Changing an antibody Fv against a DUF4258 domain-containing protein

The starting design is an antibody Fv set against a DUF4258 domain-containing protein from Micrococcales, possibly just one domain of it. All structures and outcomes here are a model's predictions, plausible but not checked by experiment.

Target: MPIEWTTSAGKHKVPREDVLYAIANATGSEELQGHPGETTTVYVGHPHGQTDRYIEVIVAVRPPATLTIFHAMPLTDLYRHLI

Starting design: VH: QVQLTESGPGLVAPSQSLSITCTVSGFSLTRNPVHWVRQPPGKGLEWLVVIYLFGGASYNSALKSRLSISKDNSKSQVFLKMNSLQTDDTAMYYCARKRPMDYWGQGTTLTVSS VL: DIELTQSPATLSVTPGDSVSLSCRASQSVSDYLHWYQQKSHESPRLLIKYATTLESGIPSRFSGSGSGTDFTLSINSVETEDFGMYFCQQAYSSVVTFGGGTKLEIK

Folding the sequences together gives this model.
Amino acid sequence: MPIEWTTSAGKHKVPREDVLYAIANATGSEELQGHPGETTTVYVGHPHGQTDRYIEVIVAVRPPATLTIFHAMPLTDLYRHLI
Amino acid sequence: QVQLTESGPGLVAPSQSLSITCTVSGFSLTRNPVHWVRQPPGKGLEWLVVIYLFGGASYNSALKSRLSISKDNSKSQVFLKMNSLQTDDTAMYYCARKRPMDYWGQGTTLTVSS
Amino acid sequence: DIELTQSPATLSVTPGDSVSLSCRASQSVSDYLHWYQQKSHESPRLLIKYATTLESGIPSRFSGSGSGTDFTLSINSVETEDFGMYFCQQAYSSVVTFGGGTKLEIK
């Protein structure tokens, strides 16, 4: 599945490899309100092994095969329940 | 309604392996991590391991070499394996959801004895 | 690993007394400190999350305070149903740890 990265995904300067690690090793997730025809999910996870830091990553999936990452930043209180 | 239910062998001989299962309902394993916690008789709680949404795990540092965890999301089951059992592994074994742990199973007793 | 030290090990009280239970962490856990109650022959029950937030359904006589390394669970006017074990837990680290527990028992 090809991955698209918006400009906003880079706003907080989280490396792409850390974003992908956090999604793959997510500690929690929640479905968010998003655009019709897309499923929008926030994932919380560590940016890499051997750390206690968390990041939040928001992903939209548009069938049949588009995955877009448009938000990645250090964990905020809004999503701390997903650790 | 959220439920977690542990099942296991009850009695196991020393040096053997433990296999116990947590069966969950009322929530998805793809959206919620599950922990294992044990409690020896008359003693405190000892955290063992968590399995995250997509199969990643974090382990109790002292027990990591003896523990493994896996799950089957479609069957709503989490599997704990512990190798090289000794008598001091005798305990009640709980599974619990999330961090902090908002729902707990009733536990399953493991006795390790000759 | 982050070690949690609970004190005292045992509190003997009469119903109606007010009590405080201590939990001290070996390093800062911010407010990622949670409290559980365990009555005899029961599973643990979440009481307080994030040091100060009461879990839904928990009586208001329970309260939590502290941040960093020093935390307190307070019970105002202990009731007979409150006797049992109390555990603190840090969930700051990917390796979760519990304190050794405080037993609250009838005097």

Numbering is sequential along each chain, and binder residues are marked VH or VL. VH Leu53 lies along target residues Ala26 to Ser29, where a strand begins, and makes a backbone hydrogen bond with Ala26. Nearby, VH Tyr52 rests on target Thr27, VH Phe54 meets target Ala26 and Tyr43, and VH Arg31 forms a salt bridge with target Glu31. VH Arg99 reaches target Tyr54 and Ile83. VL Asp31 and Tyr50 engage target Arg80, while VL Ser93 and Ser94 hydrogen-bond to target Asp52 in a loop. Each round changes the template, the best design so far.

Round 1 makes VH Pro33Ile + VL Tyr92Gly + VL Ser93Tyr, and the modelled interaction gets much stronger. VH Ile33 packs against target Thr27, which the proline only grazed. In CDR-L3, VL Gly92 replaces a barely engaged ring and hydrogen-bonds through its backbone to target His46 and Tyr54. VL Tyr93 trades the serine's hydrogen bond for broad contact with target Gln50, Thr51 and Asp52. Glycine may let the two loops approach, though the three changes cannot be credited separately. This becomes the template.

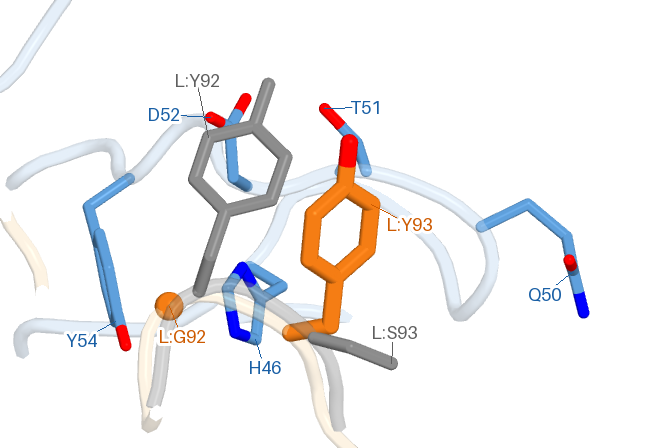
VL Ser93Tyr and Tyr92Gly by target His46, Gln50, Thr51, Asp52 and Tyr54, with the old binder laid onto the new pose, old side chains gray, new ones orange and target residues blue. Dashes in these pictures mark polar contacts in a single prediction; only those that persist from model to model count as bonds in the text.

Round 2 tries VH Arg99His + VL Ser30Asp + VL Asp31Ser, which is less likely to bind, by the model. VH His99 keeps target Ile83 and adds Thr27. However, VL Asp30 loses the serine's hydrogen bond to target Asp52, and VL Ser31 gives up the salt bridge to target Arg80. Moving the negative charge from beside an arginine to beside an aspartate is a plausible cause. The template stays.

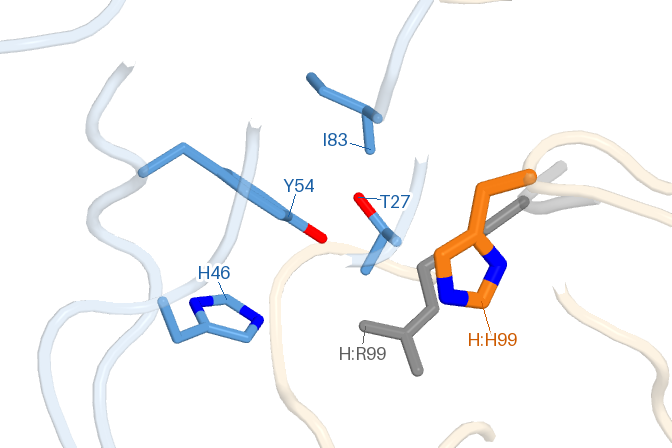
VH Arg99His with target Thr27, His46, Tyr54 and Ile83.

Round 3, VH Arg31Asn + VH Tyr52Leu, is expected to be a stronger binder. VH Asn31 rests against target Ser29, giving up the arginine's hydrogen bond there and its salt bridge to target Glu31. VH Leu52 keeps target Asn25 but leaves Thr27, and VH Arg99 gains a hydrogen bond to target His46. The salt bridge appears dispensable, and smaller side chains may settle more easily along the strand. Both changes are carried forward.

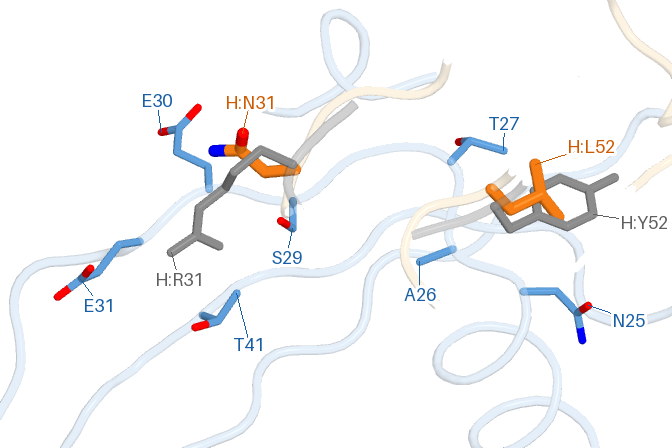
VH Arg31Asn and Tyr52Leu near target Asn25, Ala26, Thr27, Ser29, Glu30, Glu31 and Thr41.

Round 4 introduces VH Met101Phe, and the modelled interaction strengthens. Neither side chain makes steady contact with the target, so the contacts do not explain the gain. The ring might support CDR-H3 from within the antibody. It joins the template.

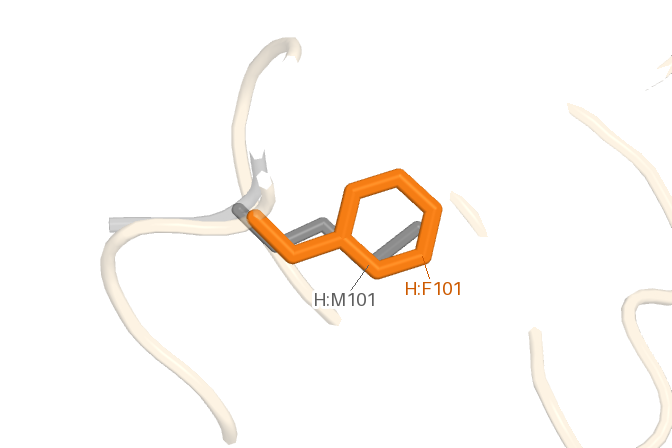
VH Met101Phe, with no target residue close enough to be drawn.

With VH Asn31Thr + VH Leu52Gly, round 5 is far less likely to bind, by the model. The old residues lay against target Ser29 and Asn25, respectively, but the variant cannot be placed reliably, so its contacts are unknown. Glycine removes a packing side chain and may loosen CDR-H2, though the threonine could also contribute. Neither is kept.

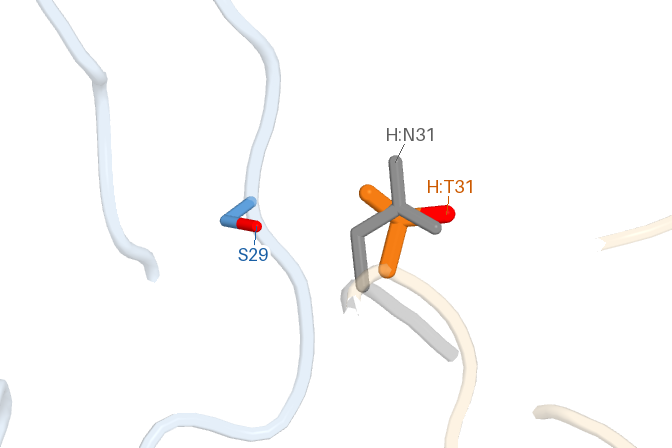
VH Asn31Thr beside target Ser29.

Round 6 pairs VH Lys98Ser + VL Tyr93Leu, and the modelled interaction gets much weaker. VH Lys98 brushed target His81, whereas the short serine only brushes Ile83. VL Leu93 holds target Thr51 and Asp52 but loses Gln50. VH Asn31 gains hydrogen bonds to target Ser29, while those from VL Ser30 to target Asp52 and VL Gly92 to target Tyr54 disappear. The VL side seems to loosen, and the pair is dropped.

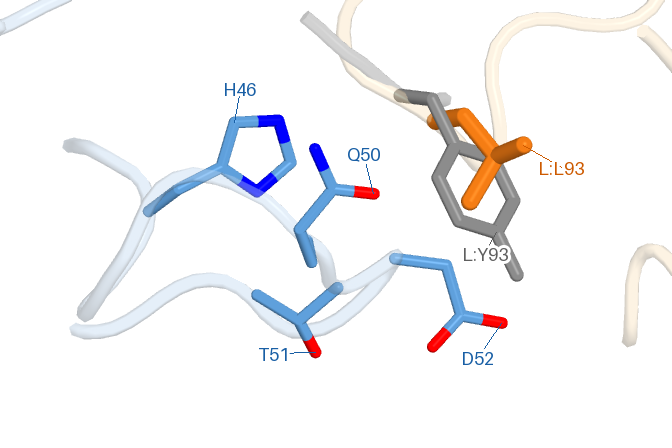
VL Tyr93Leu with target His46, Gln50, Thr51 and Asp52.

Round 7 makes VL Tyr32Phe, leaving the modelled interaction about the same. Both rings pack against target Asp52, Tyr54 and Ile83, which suggests the hydroxyl adds little. The template keeps tyrosine.

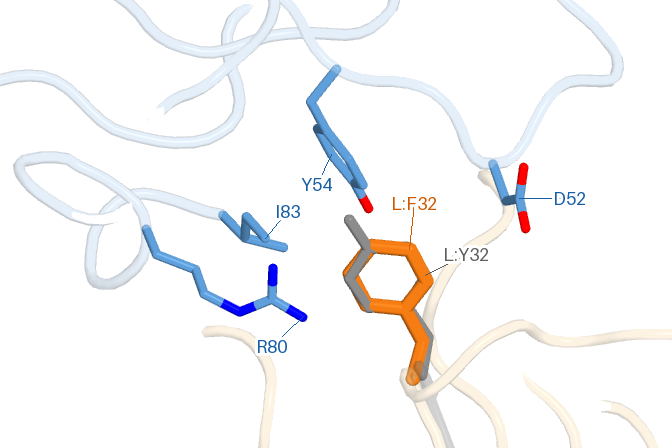
VL Tyr32Phe among target Asp52, Tyr54, Arg80 and Ile83.

In round 8, VL Tyr93Leu alone is about as likely to bind as the template, by the model. Leucine again covers target Thr51 and Asp52 without Gln50, and a backbone hydrogen bond from VL Ala91 to target Tyr54 goes. The change is not adopted, but its tolerance points to VH Lys98Ser, alone or in combination, as the problem in round 6.

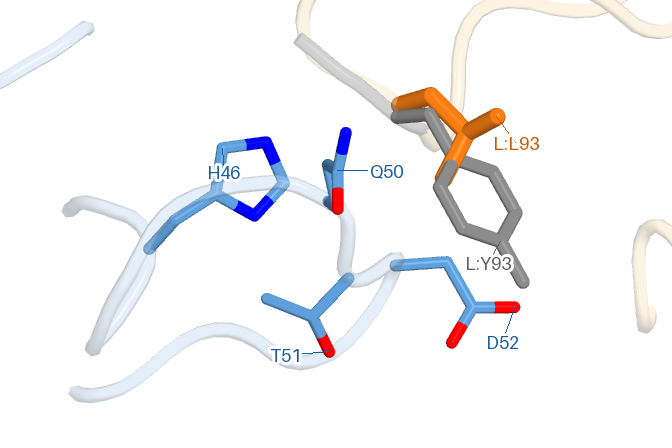
VL Tyr93Leu on its own, by target His46, Gln50, Thr51 and Asp52.

Round 9 tries VH Leu53Tyr, which is expected to be a far weaker binder. Leucine fitted along target Ala26 to Ser29 while hydrogen-bonding backbone to backbone with Ala26. With tyrosine, the model finds no dependable arrangement of the complex. The longer, rigid ring probably does not fit this close approach, and leucine stays.

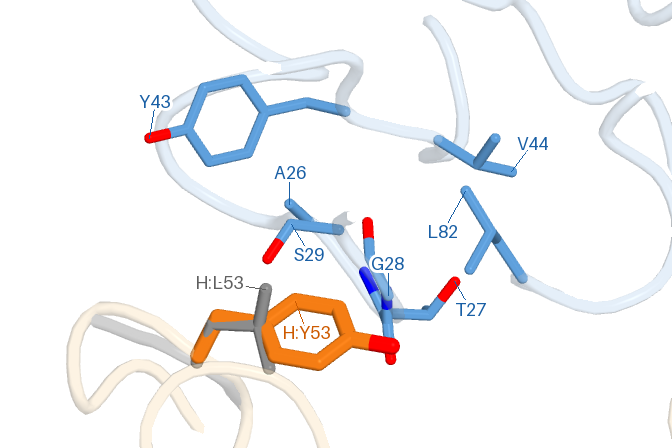
VH Leu53Tyr laid onto the earlier design's pose, with target Ala26 to Ser29, Tyr43, Val44 and Leu82.

VH Asn31Ser, in round 10, leaves the predicted chance of binding essentially unchanged. Serine only skims target Gly28 and Ser29, where asparagine packed against Ser29. Either compact polar residue seems acceptable, and the template retains asparagine.

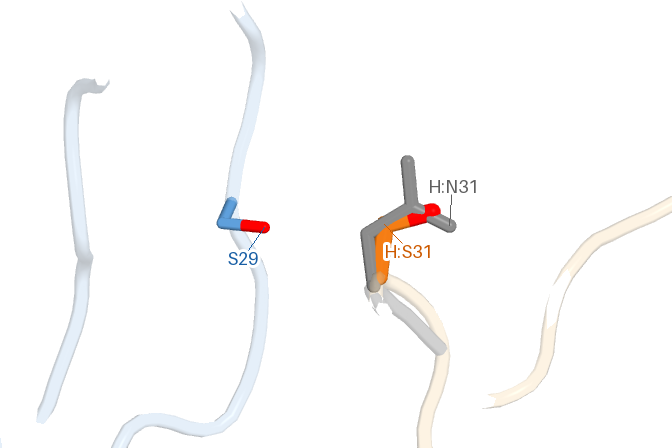
VH Asn31Ser next to target Ser29.

Round 11 combines VH Phe54Leu + VL Tyr32Trp, and the modelled interaction weakens. VH Phe54 spanned target Ile23, Ala24 and Tyr43, but leucine holds only Ala24. VL Trp32 keeps the tyrosine's partners, adds target Arg80 and hydrogen-bonds to the backbone of target Asp52. These additions apparently fail to offset the lost packing, and both changes are set aside.

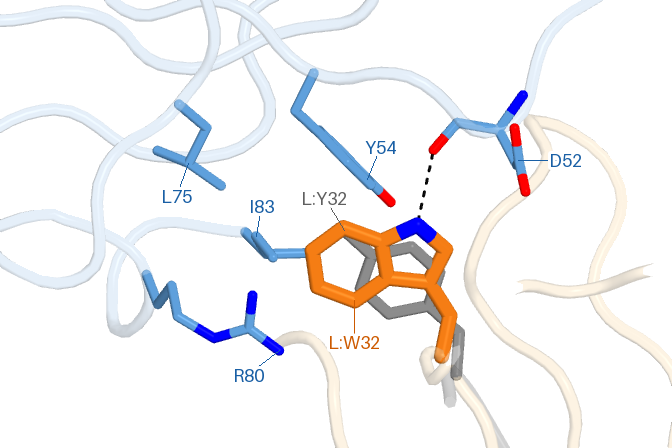
VL Tyr32Trp with target Asp52, Tyr54, Leu75, Arg80 and Ile83.

Round 12, VL Gly92Arg + VL Tyr93Asn + VL Ser94Arg, is less likely to bind, by the model. VL Arg94 goes well beyond the serine's light touch, packing on target His46 and Gly49 and hydrogen-bonding to the backbone of His48 and Thr51. But VL Arg92 lacks the glycine's backbone bonds to target His46 and Tyr54, and VL Asn93 keeps only target Asp52. VL Ser30 and Tyr32 also lose contacts with that loop, suggesting a poorer fit overall. The template stands.

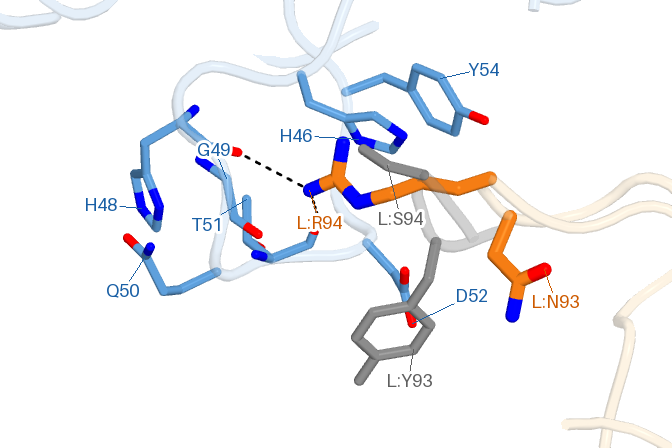
VL Ser94Arg and Tyr93Asn along target His46, His48 to Asp52, and Tyr54.

For round 13, VL Ser30Asn + VL Tyr50Phe + VL Ser94Gly gives a much weaker modelled interaction. The direct contacts explain little: VL Asn30 still hydrogen-bonds to target Asp52, VL Phe50 still packs on target Arg80 and Ile83, and VL position 94 remains marginal. Backbone bonds from VL Ala91 to target Tyr54 and VL Gly92 to target His46 are lost, perhaps because another glycine makes CDR-L3 too flexible. None of the changes is kept.

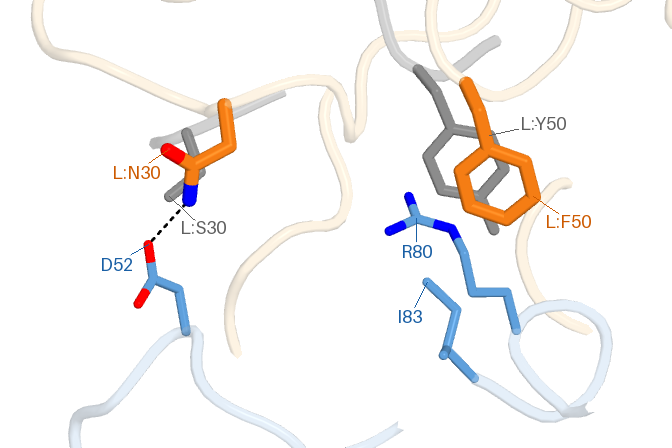
VL Tyr50Phe and Ser30Asn with target Asp52, Arg80 and Ile83.

Round 14 takes VH Phe54Leu alone, and it is expected to be a weaker binder. Leucine touches target Ile23 and Ala24 but, as in round 11, misses Tyr43. An aromatic ring seems better suited to bridging that helix and strand, and this change could account for the earlier loss by itself. Phenylalanine stays.

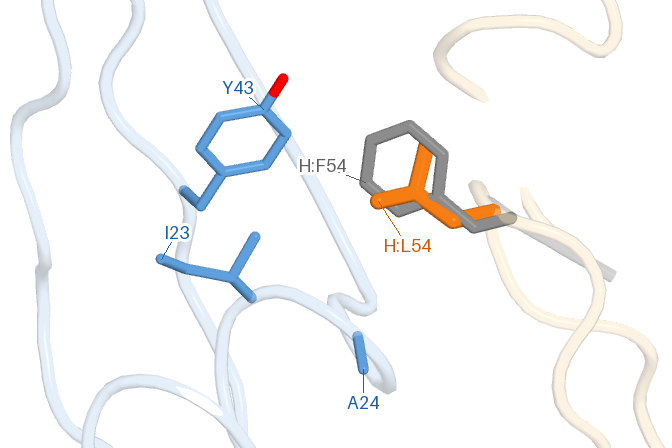
VH Phe54Leu by target Ile23, Ala24 and Tyr43.

In round 15, VH Arg99Lys + VL Tyr93Ser is much less likely to bind, by the model. VH Lys99 preserves the hydrogen bond to target Tyr54 and the packing on Ile83. VL Ser93, however, loses the tyrosine's coverage of target Gln50 to Asp52, and VL Ser30 and Tyr32 let go of Asp52 too. Since leucine was tolerated, lost bulk at VL 93 is the likelier cause, though lysine is not tested alone. The template is unchanged.

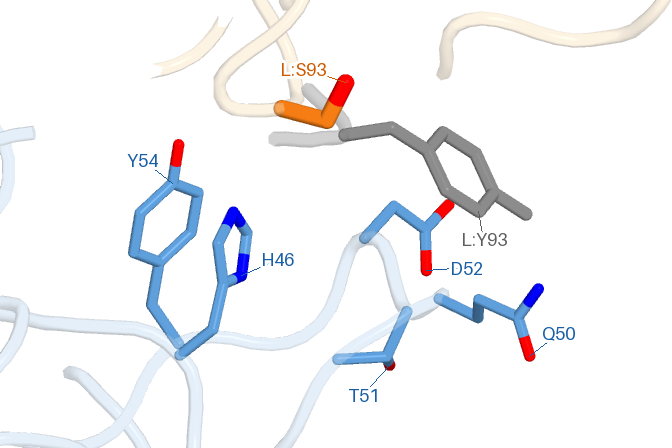
VL Tyr93Ser with target His46, Gln50, Thr51, Asp52 and Tyr54.

Round 16 makes VH Asn32Leu + VL Val29His, and the modelled interaction gets stronger. VH Leu32 lightly touches target Thr27, His81 and Leu82, where asparagine had no steady contact. VL His29, like valine, only grazes target Asp52. VH Thr30 and Asn31 gain hydrogen bonds to target Ser29, including a backbone pairing, so CDR-H1 may sit better against the strand. The gain comes despite lost contacts, including the salt bridge from VL Asp31 to target Arg80. Both changes are kept.

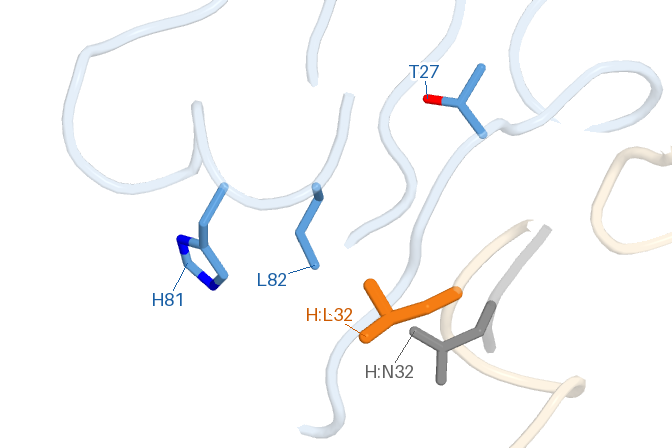
VH Asn32Leu near target Thr27, His81 and Leu82.

The round 16 design is the best overall, with a confidently modelled interface, and is expected to be a far stronger binder than the start. It carries VH Arg31Asn + Asn32Leu + Pro33Ile + Tyr52Leu + Met101Phe and VL Val29His + Tyr92Gly + Ser93Tyr.

Final design: VH: QVQLTESGPGLVAPSQSLSITCTVSGFSLTNLIVHWVRQPPGKGLEWLVVILLFGGASYNSALKSRLSISKDNSKSQVFLKMNSLQTDDTAMYYCARKRPFDYWGQGTTLTVSS VL: DIELTQSPATLSVTPGDSVSLSCRASQSHSDYLHWYQQKSHESPRLLIKYATTLESGIPSRFSGSGSGTDFTLSINSVETEDFGMYFCQQAGYSVVTFGGGTKLEIK

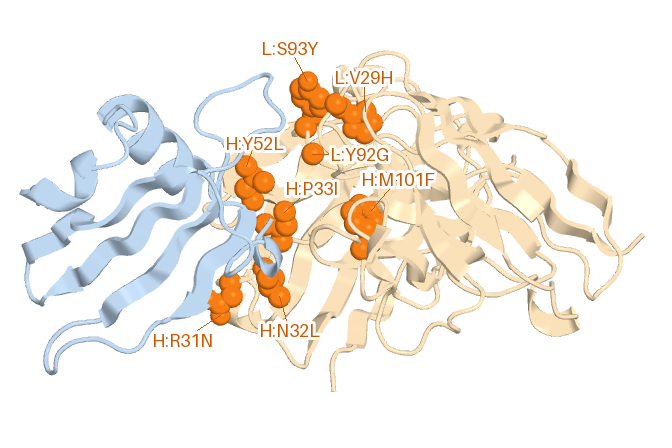
The whole final complex, target pale blue and binder pale orange, with side chains that differ from the start as orange spheres.

Along target Ile23 to Ser29, the predictions favor close backbone contact and fitted hydrophobic side chains: leucine at VH 53, phenylalanine at VH 54 reaching target Tyr43, and a compact polar residue at VH 31. Aliphatic residues at VH 32, 33 and 52 feature in the improved combinations, and phenylalanine at VH 101 appears to help indirectly. At the target loop from His46 to Tyr54, they favor glycine at VL 92, tyrosine or leucine at VL 93, an aromatic ring at VL 32 and a hydrogen-bond donor at VL 30. Toward target Arg80 to Ile83, the best design retains VH Lys98, VH Arg99 and VL Tyr50, while neither starting salt bridge appears essential.

The predictions argue most directly against tyrosine at VH 53 and leucine at VH 54. From combined changes, they also caution against glycine at VH 52 or VL 94, serine at VH 98 or VL 93, a bulky residue at VL 92, and an acidic side chain facing target Asp52.